Q: A tryptophan on a helix of the NIPSNAP protein from Roseobacteraceae marks the site for an 84-residue minibinder.

The target is: MISCTVRYEIDPDKLPEFEIYAKAWLHLVVKLGGIHHGYHMPHEGPNDIAYCHFSFASLADYEAYRAKMWDDPECLRAYEHAKATKCIRRYDRSFTKPMFNGATVDELGL

The starting binder is: SEALFARFRRELRAFRDARFASRREERRAAARLRREIKAALTPEELEEFVKRITKEGGDPLLERVFQDENGRVSGEDGQLFAAE

The two are predicted to dock like this:
């Protein structure tokens, strides 16, 4: 299993536009074979930093998922929404391996 | 341009396969490749190139080339890889 954290620098005047984008991607990652762990929006602290987390079975599966998105009309709409609104100023992705392959406390017998 | 796309596809593969002595050297090579791509392609051609590379599953590699020294993709470039 491989996990990704995306740190977004968003336009603070466009939080509603980012929420539309995030709602779409919560669904789209799952539709295309991943697990989405959710978004964390600004609340107290910086007004322009958000995070999301998601997972795929492997980096190869992540690459295959990215290839499918350009043929998916819902993904294209989400892409065009972000492009048109410019709600995301900057971002970075970090890929990590979940410890114990993401096993729960119950699965580990703890 | 198809010739430029073919050239930069080859340069991306060379970047992927290269052995860098340090992260600093890797990032210098990435910055050089990014500058070459942006100098040679119009914004519209760049968007098309990204779409083609993504269809081949190569967008994580291309995104690494477009990262700044802090590992971020910014400005107009930030929209090119928008997903999740």
């Amino acid at each position: 299993m491989i996990s990704c954290t995306v740190r977004y620098e968003i336009d603070p005047d466009k939080l509603p536009e980012f929420e539309i984008y995030a709602k779409a991607w919560l669904h789209l990652v799952v539709k295309l074979g991943g697990i989405h762990h959710g978004y964390h929006m600004p609340h107290e602290g910086p007004n322009d930093i958000a995070y999301c987390h998601f997972s795929f079975a492997s980096l190869a599966d992540y690459e295959a998922y990215r290839a499918k998105m350009w043929d998916d009309p819902e993904c294209l709409r989400a892409y065009e929404h972000a492009k048109a609104t410019k709600c995301i100023r900057r971002y970075d992705r970090s890929f990590t391996k979940p410890m114990f392959n993401g096993a729960t406390v119950d699965e580990l017998g703890l | 341009s198809e010739a430029l796309f073919a050239r930069f596809r080859r340069e991306l593969r060379a970047f992927r396969d290269a052995r860098f002595a340090s992260r600093r050297e890797e990032r210098r090579a990435a910055a050089r490749l990014r500058r070459e791509i942006k100098a040679a392609l119009t914004p519209e051609e760049l968007e098309e190139f990204v779409k083609r590379i993504t269809k081949e599953g190569g967008d994580p590699l291309l995104e690494r080339v477009f990262q700044d020294e802090n590992g971020r993709v910014s400005g107009e470039d930030g929209q090119l890889f928008a997903a999740e």

How do they meet?

A: All structures and outcomes here come from prediction rather than measurement, and real binding may differ. The binder's third helix lies against that tryptophan, target Trp70. A binder loop pairs with the target strand carrying Tyr91, and the binder's tail reaches in among aromatic side chains.

Q: Does leucine in place of the binder's Phe81 disrupt association with the target?

A: No, association is predicted to improve. Phe81, in the fifth helix, makes a backbone hydrogen bond to target Arg93. Leucine keeps it, adds others to target Arg66 and Tyr91, and rests against Ile88 and Tyr91. The smaller side chain may let the helix settle closer. Leu81 is carried forward.

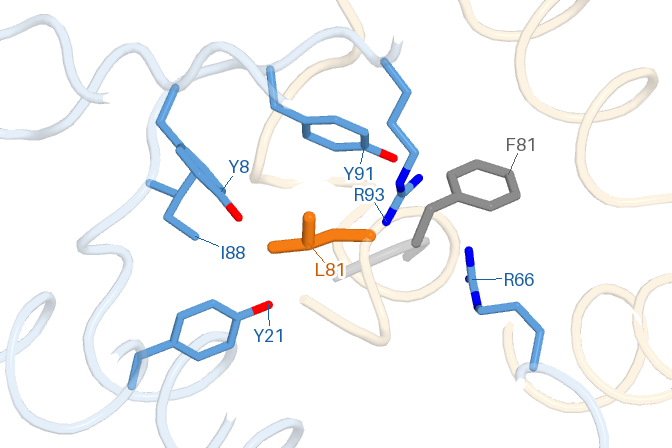
Leucine (orange) in place of Phe81 (gray), with target residues including Arg66, Ile88, Tyr91 and Arg93 in blue. Throughout, dashed lines are the polar contacts of just the one model drawn; the discussion ignores those that don't recur across predictions.

Q: With serine in place of Lys55 and tyrosine in place of Glu84, is the target held more firmly than by the running best?

A: No, less firmly, by prediction. Serine gives up the third helix's salt bridge to target Asp71. At the binder's tip, tyrosine gains contact with target Trp25 and Met69 but loses glutamate's salt bridge to Arg93. Either loss could be responsible.

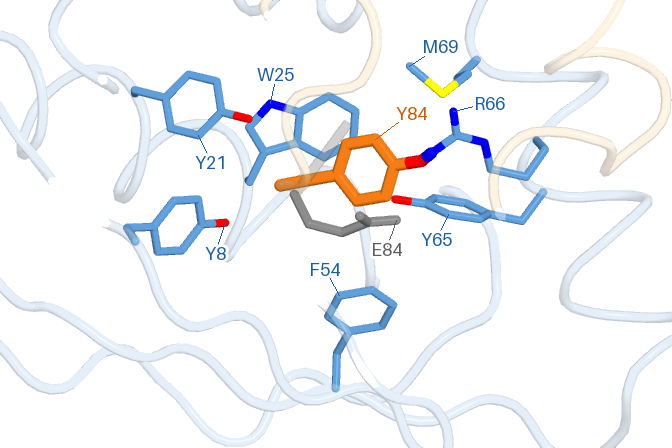
Tyrosine in place of Glu84, with target Trp25, Phe54, Tyr65, Arg66 and Met69.

Q: Does aspartate in place of Lys55 cost us anything in binding?

A: Yes, a great deal of predicted binding is lost. Lysine pairs with target Asp71, whereas aspartate would probably repel it. That is an inference, since the variant cannot be placed reliably.

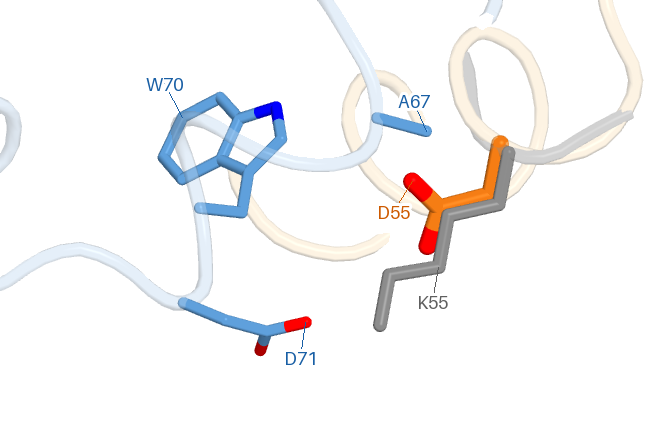
Aspartate in place of Lys55, overlaid on the earlier pose beside target Ala67, Trp70 and Asp71.

Q: What do serine in place of Val73 and glutamate in place of Leu81 do to binding?

A: They are expected to weaken it sharply. Val73, in the strand-pairing loop, and Leu81 both lean on target Tyr91. Polar replacements may suit that ring poorly, but no dependable arrangement emerges, and their effects cannot be separated.

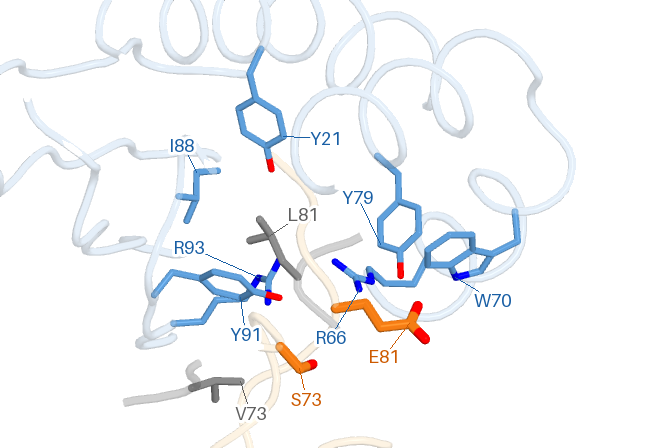
Serine in place of Val73 and glutamate in place of Leu81, with target Arg66, Ile88, Tyr91 and Arg93.

Q: Do lysine in place of Arg72 and phenylalanine in place of Val73 impair binding?

A: Yes, modelled binding is severely impaired, and the new contacts are uncertain. Binder Arg72 forms a salt bridge with target Glu9 and lies against Arg90, while binder Val73 pairs backbone to backbone with target Tyr91. Lysine's shorter reach or phenylalanine's bulk could upset this loop.

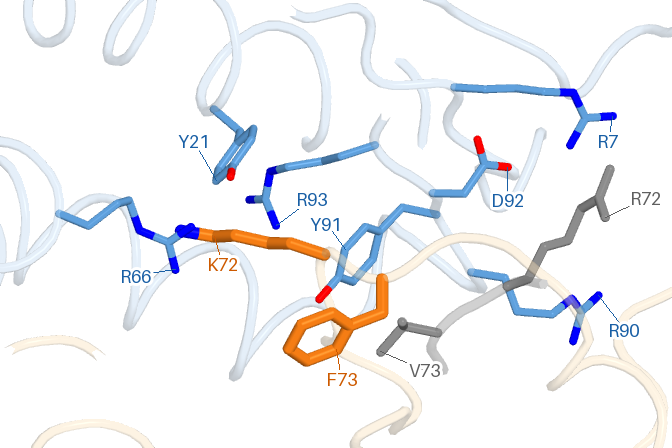
Lysine in place of Arg72 and phenylalanine in place of Val73, overlaid on the earlier pose near target Arg7, Arg90, Tyr91 and Asp92.

Q: Does tyrosine in place of the binder's Ala82 disrupt association?

A: Yes, predicted association is weaker. This fifth-helix alanine touches target Trp70 in the running best. A large ring may not fit there, though the variant's position is too uncertain to tell.

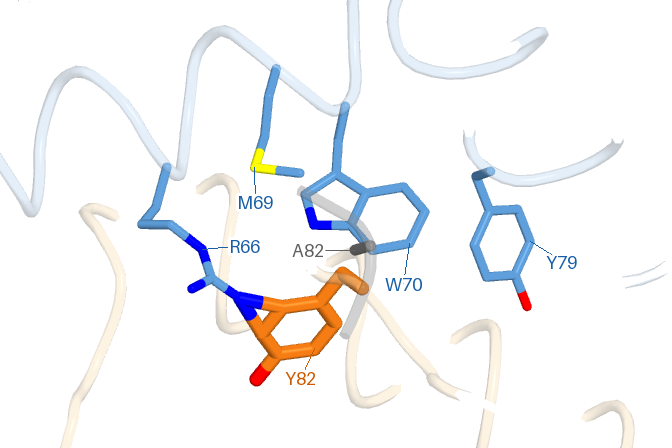
Tyrosine in place of binder Ala82, with target Arg66, Met69, Trp70 and Tyr79.

Q: I'm curious whether proline in place of Glu84 leaves the target bound more firmly than the running best does.

A: Yes, far more firmly in the prediction. Glutamate hydrogen-bonds to target tyrosines and pairs with Arg93. Proline gives up the salt bridge but nestles against target Trp25, Val29, Cys52 and Phe54, with backbone hydrogen bonds to Tyr62 and Arg93. This largely hydrophobic pocket seems to prefer a compact nonpolar ring to a charged side chain that must shed water. Pro84 joins Leu81 in the running best.

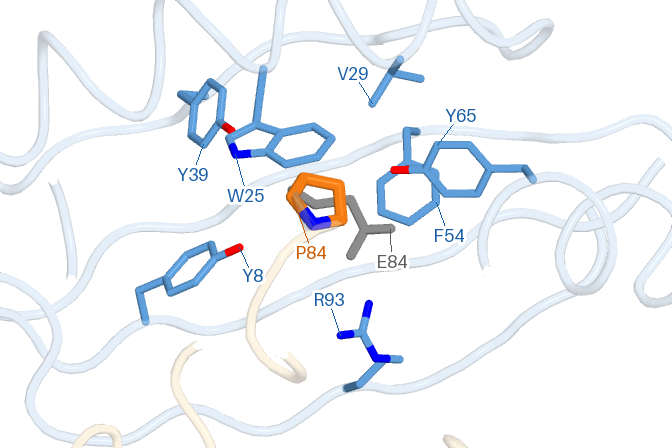
Proline in place of Glu84, with target Trp25, Val29, Phe54 and Arg93.

Q: Does alanine in place of Gly78 cost any binding?

A: No, predicted binding holds. Glycine, in the fifth helix, only grazes target Tyr91, and alanine's methyl group rests against it. The added contact brings no clear benefit, so Gly78 stays.

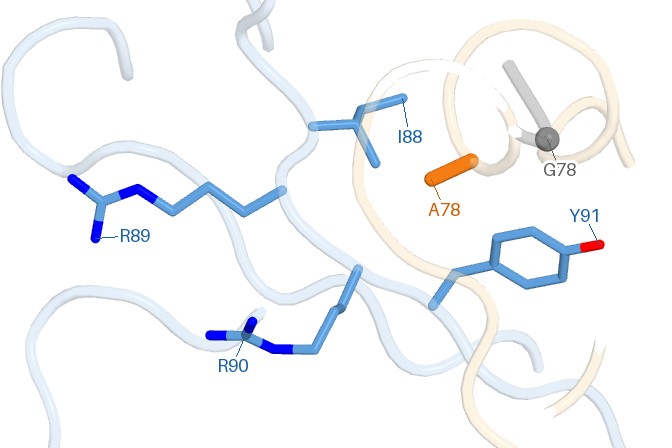
Alanine in place of Gly78, with target Ile88, Arg89, Arg90 and Tyr91.

Q: What do phenylalanine in place of Lys55 and arginine in place of the binder's Ala82 do to binding?

A: They greatly weaken computed binding and leave the complex unresolved. Phenylalanine cannot keep the salt bridge to target Asp71. Arginine puts a long, charged chain where alanine now sits against target Tyr91. Either could do the damage.

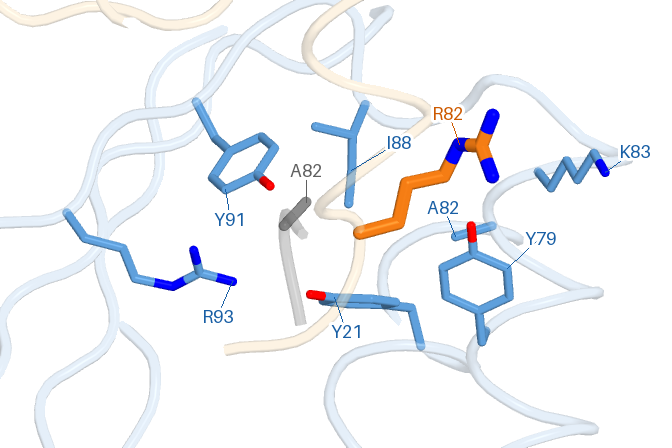
Arginine in place of binder Ala82, with target Tyr21, Tyr79, Ile88 and Tyr91.

Q: Does leucine in place of Pro60 impair binding?

A: Yes, binding is predicted to suffer. Proline, in the fourth helix, has no consistent target contact, while leucine reaches target Tyr62 and Phe95. Binder Ala83 loses touch with target Trp70, but the contacts do not clearly explain the decline.

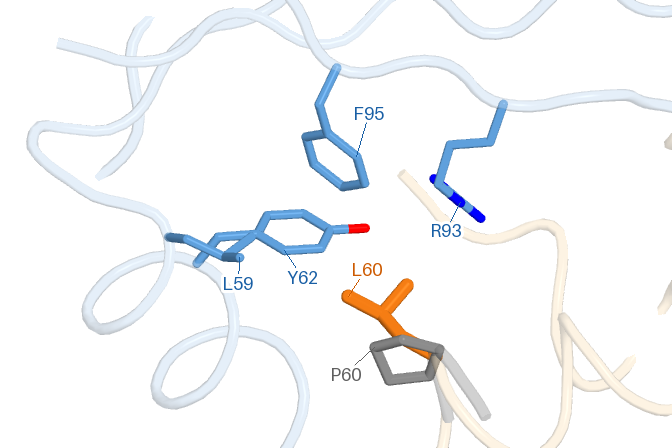
Leucine in place of Pro60, with target Leu59, Tyr62, Arg93 and Phe95.

Q: Does alanine in place of Leu81 disrupt association?

A: Yes, badly, according to the prediction, which offers no trustworthy placement. In the running best, Leu81 bonds to target Arg66 and Arg93 through its backbone. Alanine could do that too, so leucine's side chain probably helps hold the segment in position.

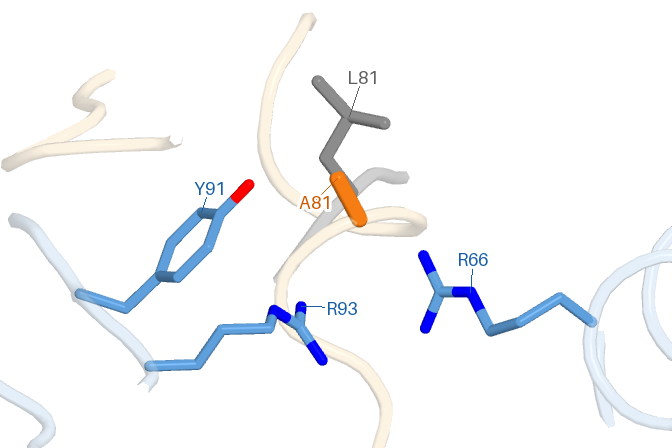
Alanine in place of Leu81, with target Arg66, Tyr91 and Arg93.

Q: Does tyrosine in place of Gly78 leave the target more firmly bound?

A: No, it is modelled as bound about as firmly. Glycine's glancing touch on target Tyr91 gives way to no lasting contact, so the ring probably points away. Gly78 is kept.

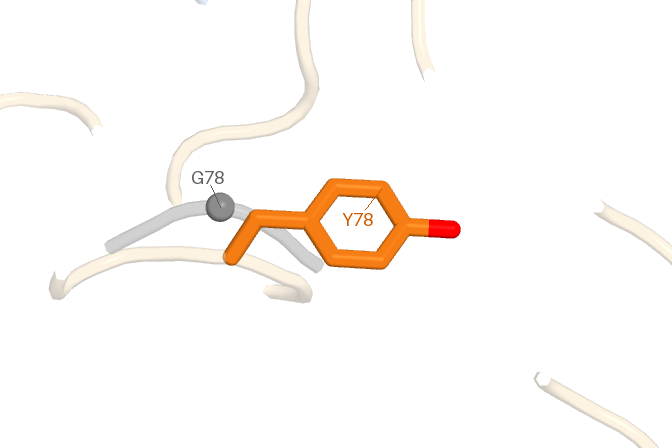
Tyrosine in place of Gly78, with no target residue near enough to draw.

Q: Does isoleucine in place of the binder's Ala82 cost us anything?

A: Yes, predicted binding drops. Isoleucine adds contact with target Ile88 but loses alanine's backbone hydrogen bond to target Tyr8, and binder Pro84 parts from target Val29 and Cys52. The extra bulk may shift the tail in its pocket.

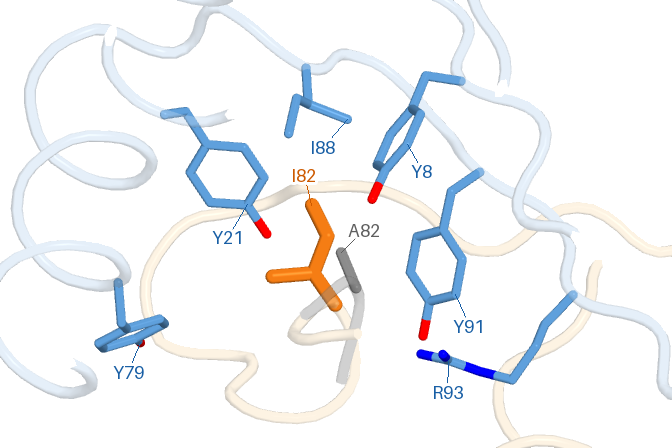
Isoleucine in place of binder Ala82, with target Tyr8, Ile88 and Tyr91.

Q: What does glutamate in place of Lys51 do to binding?

A: It weakens expected binding greatly. Lysine, in the third helix, lies across target Trp70, whereas glutamate leaves that ring and merely brushes target Tyr79 and Lys83. A long, positive side chain plausibly suits tryptophan's electron-rich face better than an acid does.

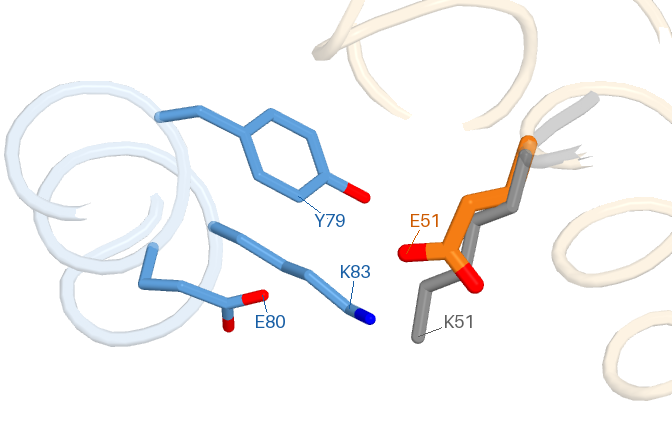
Glutamate in place of Lys51, with the earlier binder overlaid on the new pose near target Tyr79, Glu80 and Lys83.

Q: Does tryptophan in place of Gln79 impair binding?

A: Yes, computed binding is impaired. This fifth-helix glutamine fits against the target's Tyr79, Ala82 and Lys83. Tryptophan loses the contact with that alanine, perhaps because its rigid ring follows the surface less well.

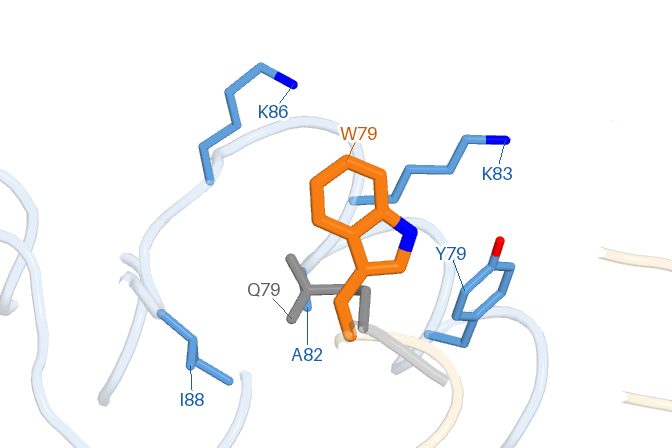
Tryptophan in place of Gln79, with target Tyr79, Ala82, Lys83 and Ile88.

Q: Does aspartate in place of Val73 disrupt association?

A: Yes, severe disruption is predicted, with no reliable bound structure. Valine touches target Tyr91 and pairs with its backbone. Aspartate is charged and less inclined to strand geometry, so it may undermine both interactions.

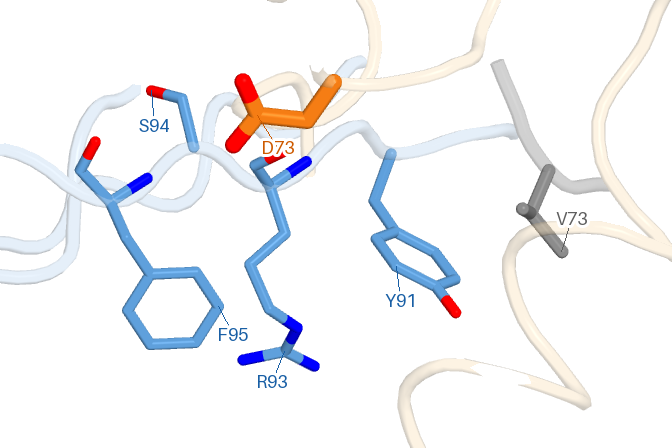
Aspartate in place of Val73, overlaid on the earlier pose beside target Tyr91, Arg93 and Phe95.

Q: With valine in place of Leu80 and isoleucine in place of Leu81, is the target held more firmly?

A: No, far less firmly in the model, and where the binder sits is unclear. Leu80 contacts target Trp70 and Tyr79, and Leu81's backbone bonds to target Arg66 and Arg93. Both replacements branch next to the backbone, which may strain the fifth helix, but neither can be blamed alone.

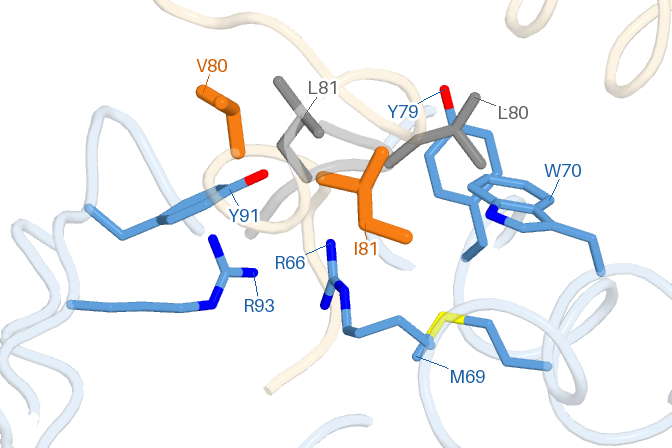
Valine in place of Leu80 and isoleucine in place of Leu81, with target Arg66, Trp70, Tyr79 and Arg93.

Q: Do phenylalanine in place of Asp59 and leucine in place of Pro60 cost any binding?

A: No, they bring a large predicted gain. Phenylalanine trades aspartate's salt bridge with target Arg66 for packing against target Tyr62, Arg66 and Arg93. Leucine covers target Tyr62, Glu63 and Phe95, where proline makes no regular contact, and both new residues form backbone hydrogen bonds to the target's Glu63. Since Leu60 alone fares worse, Phe59 makes the difference, either by itself or by forming a hydrophobic patch with leucine. Both are kept.

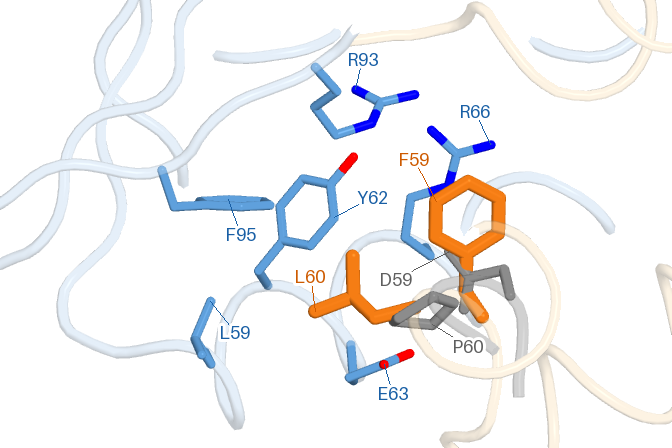
Phenylalanine in place of Asp59 and leucine in place of Pro60, with target Tyr62, Glu63, Arg66, Arg93 and Phe95.

Q: Which design is best overall?

A: The one carrying Phe59, Leu60, Leu81 and Pro84. Its interface is confidently modelled, and it is predicted to bind far better than the start.

Its sequence is: SEALFARFRRELRAFRDARFASRREERRAAARLRREIKAALTPEELEEFVKRITKEGGFLLLERVFQDENGRVSGEDGQLLAAP

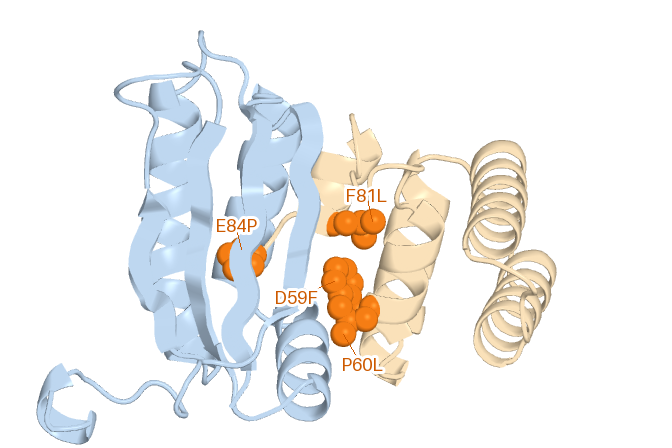
The whole final complex, with the target pale blue, the binder pale orange and the side chains that differ from the start as orange spheres.

Q: What does this target want from a binder?

A: The predictions favor a closely fitting nonpolar tail: leucine at binder position 81 beside target Tyr91, a small alanine at 82, and proline at 84 in the pocket around target Trp25 and Phe54. They also favor binder Phe59 and Leu60 together over target Tyr62.

Elsewhere, they favor keeping binder Lys51 on target Trp70, binder Lys55 opposite target Asp71, binder Val73 along the target strand, and glutamine at binder position 79. Binder position 78 tolerates alanine or tyrosine without benefit. The binder changes to avoid are acids at 51, 55 or 73, bulky residues at 79 or 82, alanine at 81, and Leu60 without Phe59.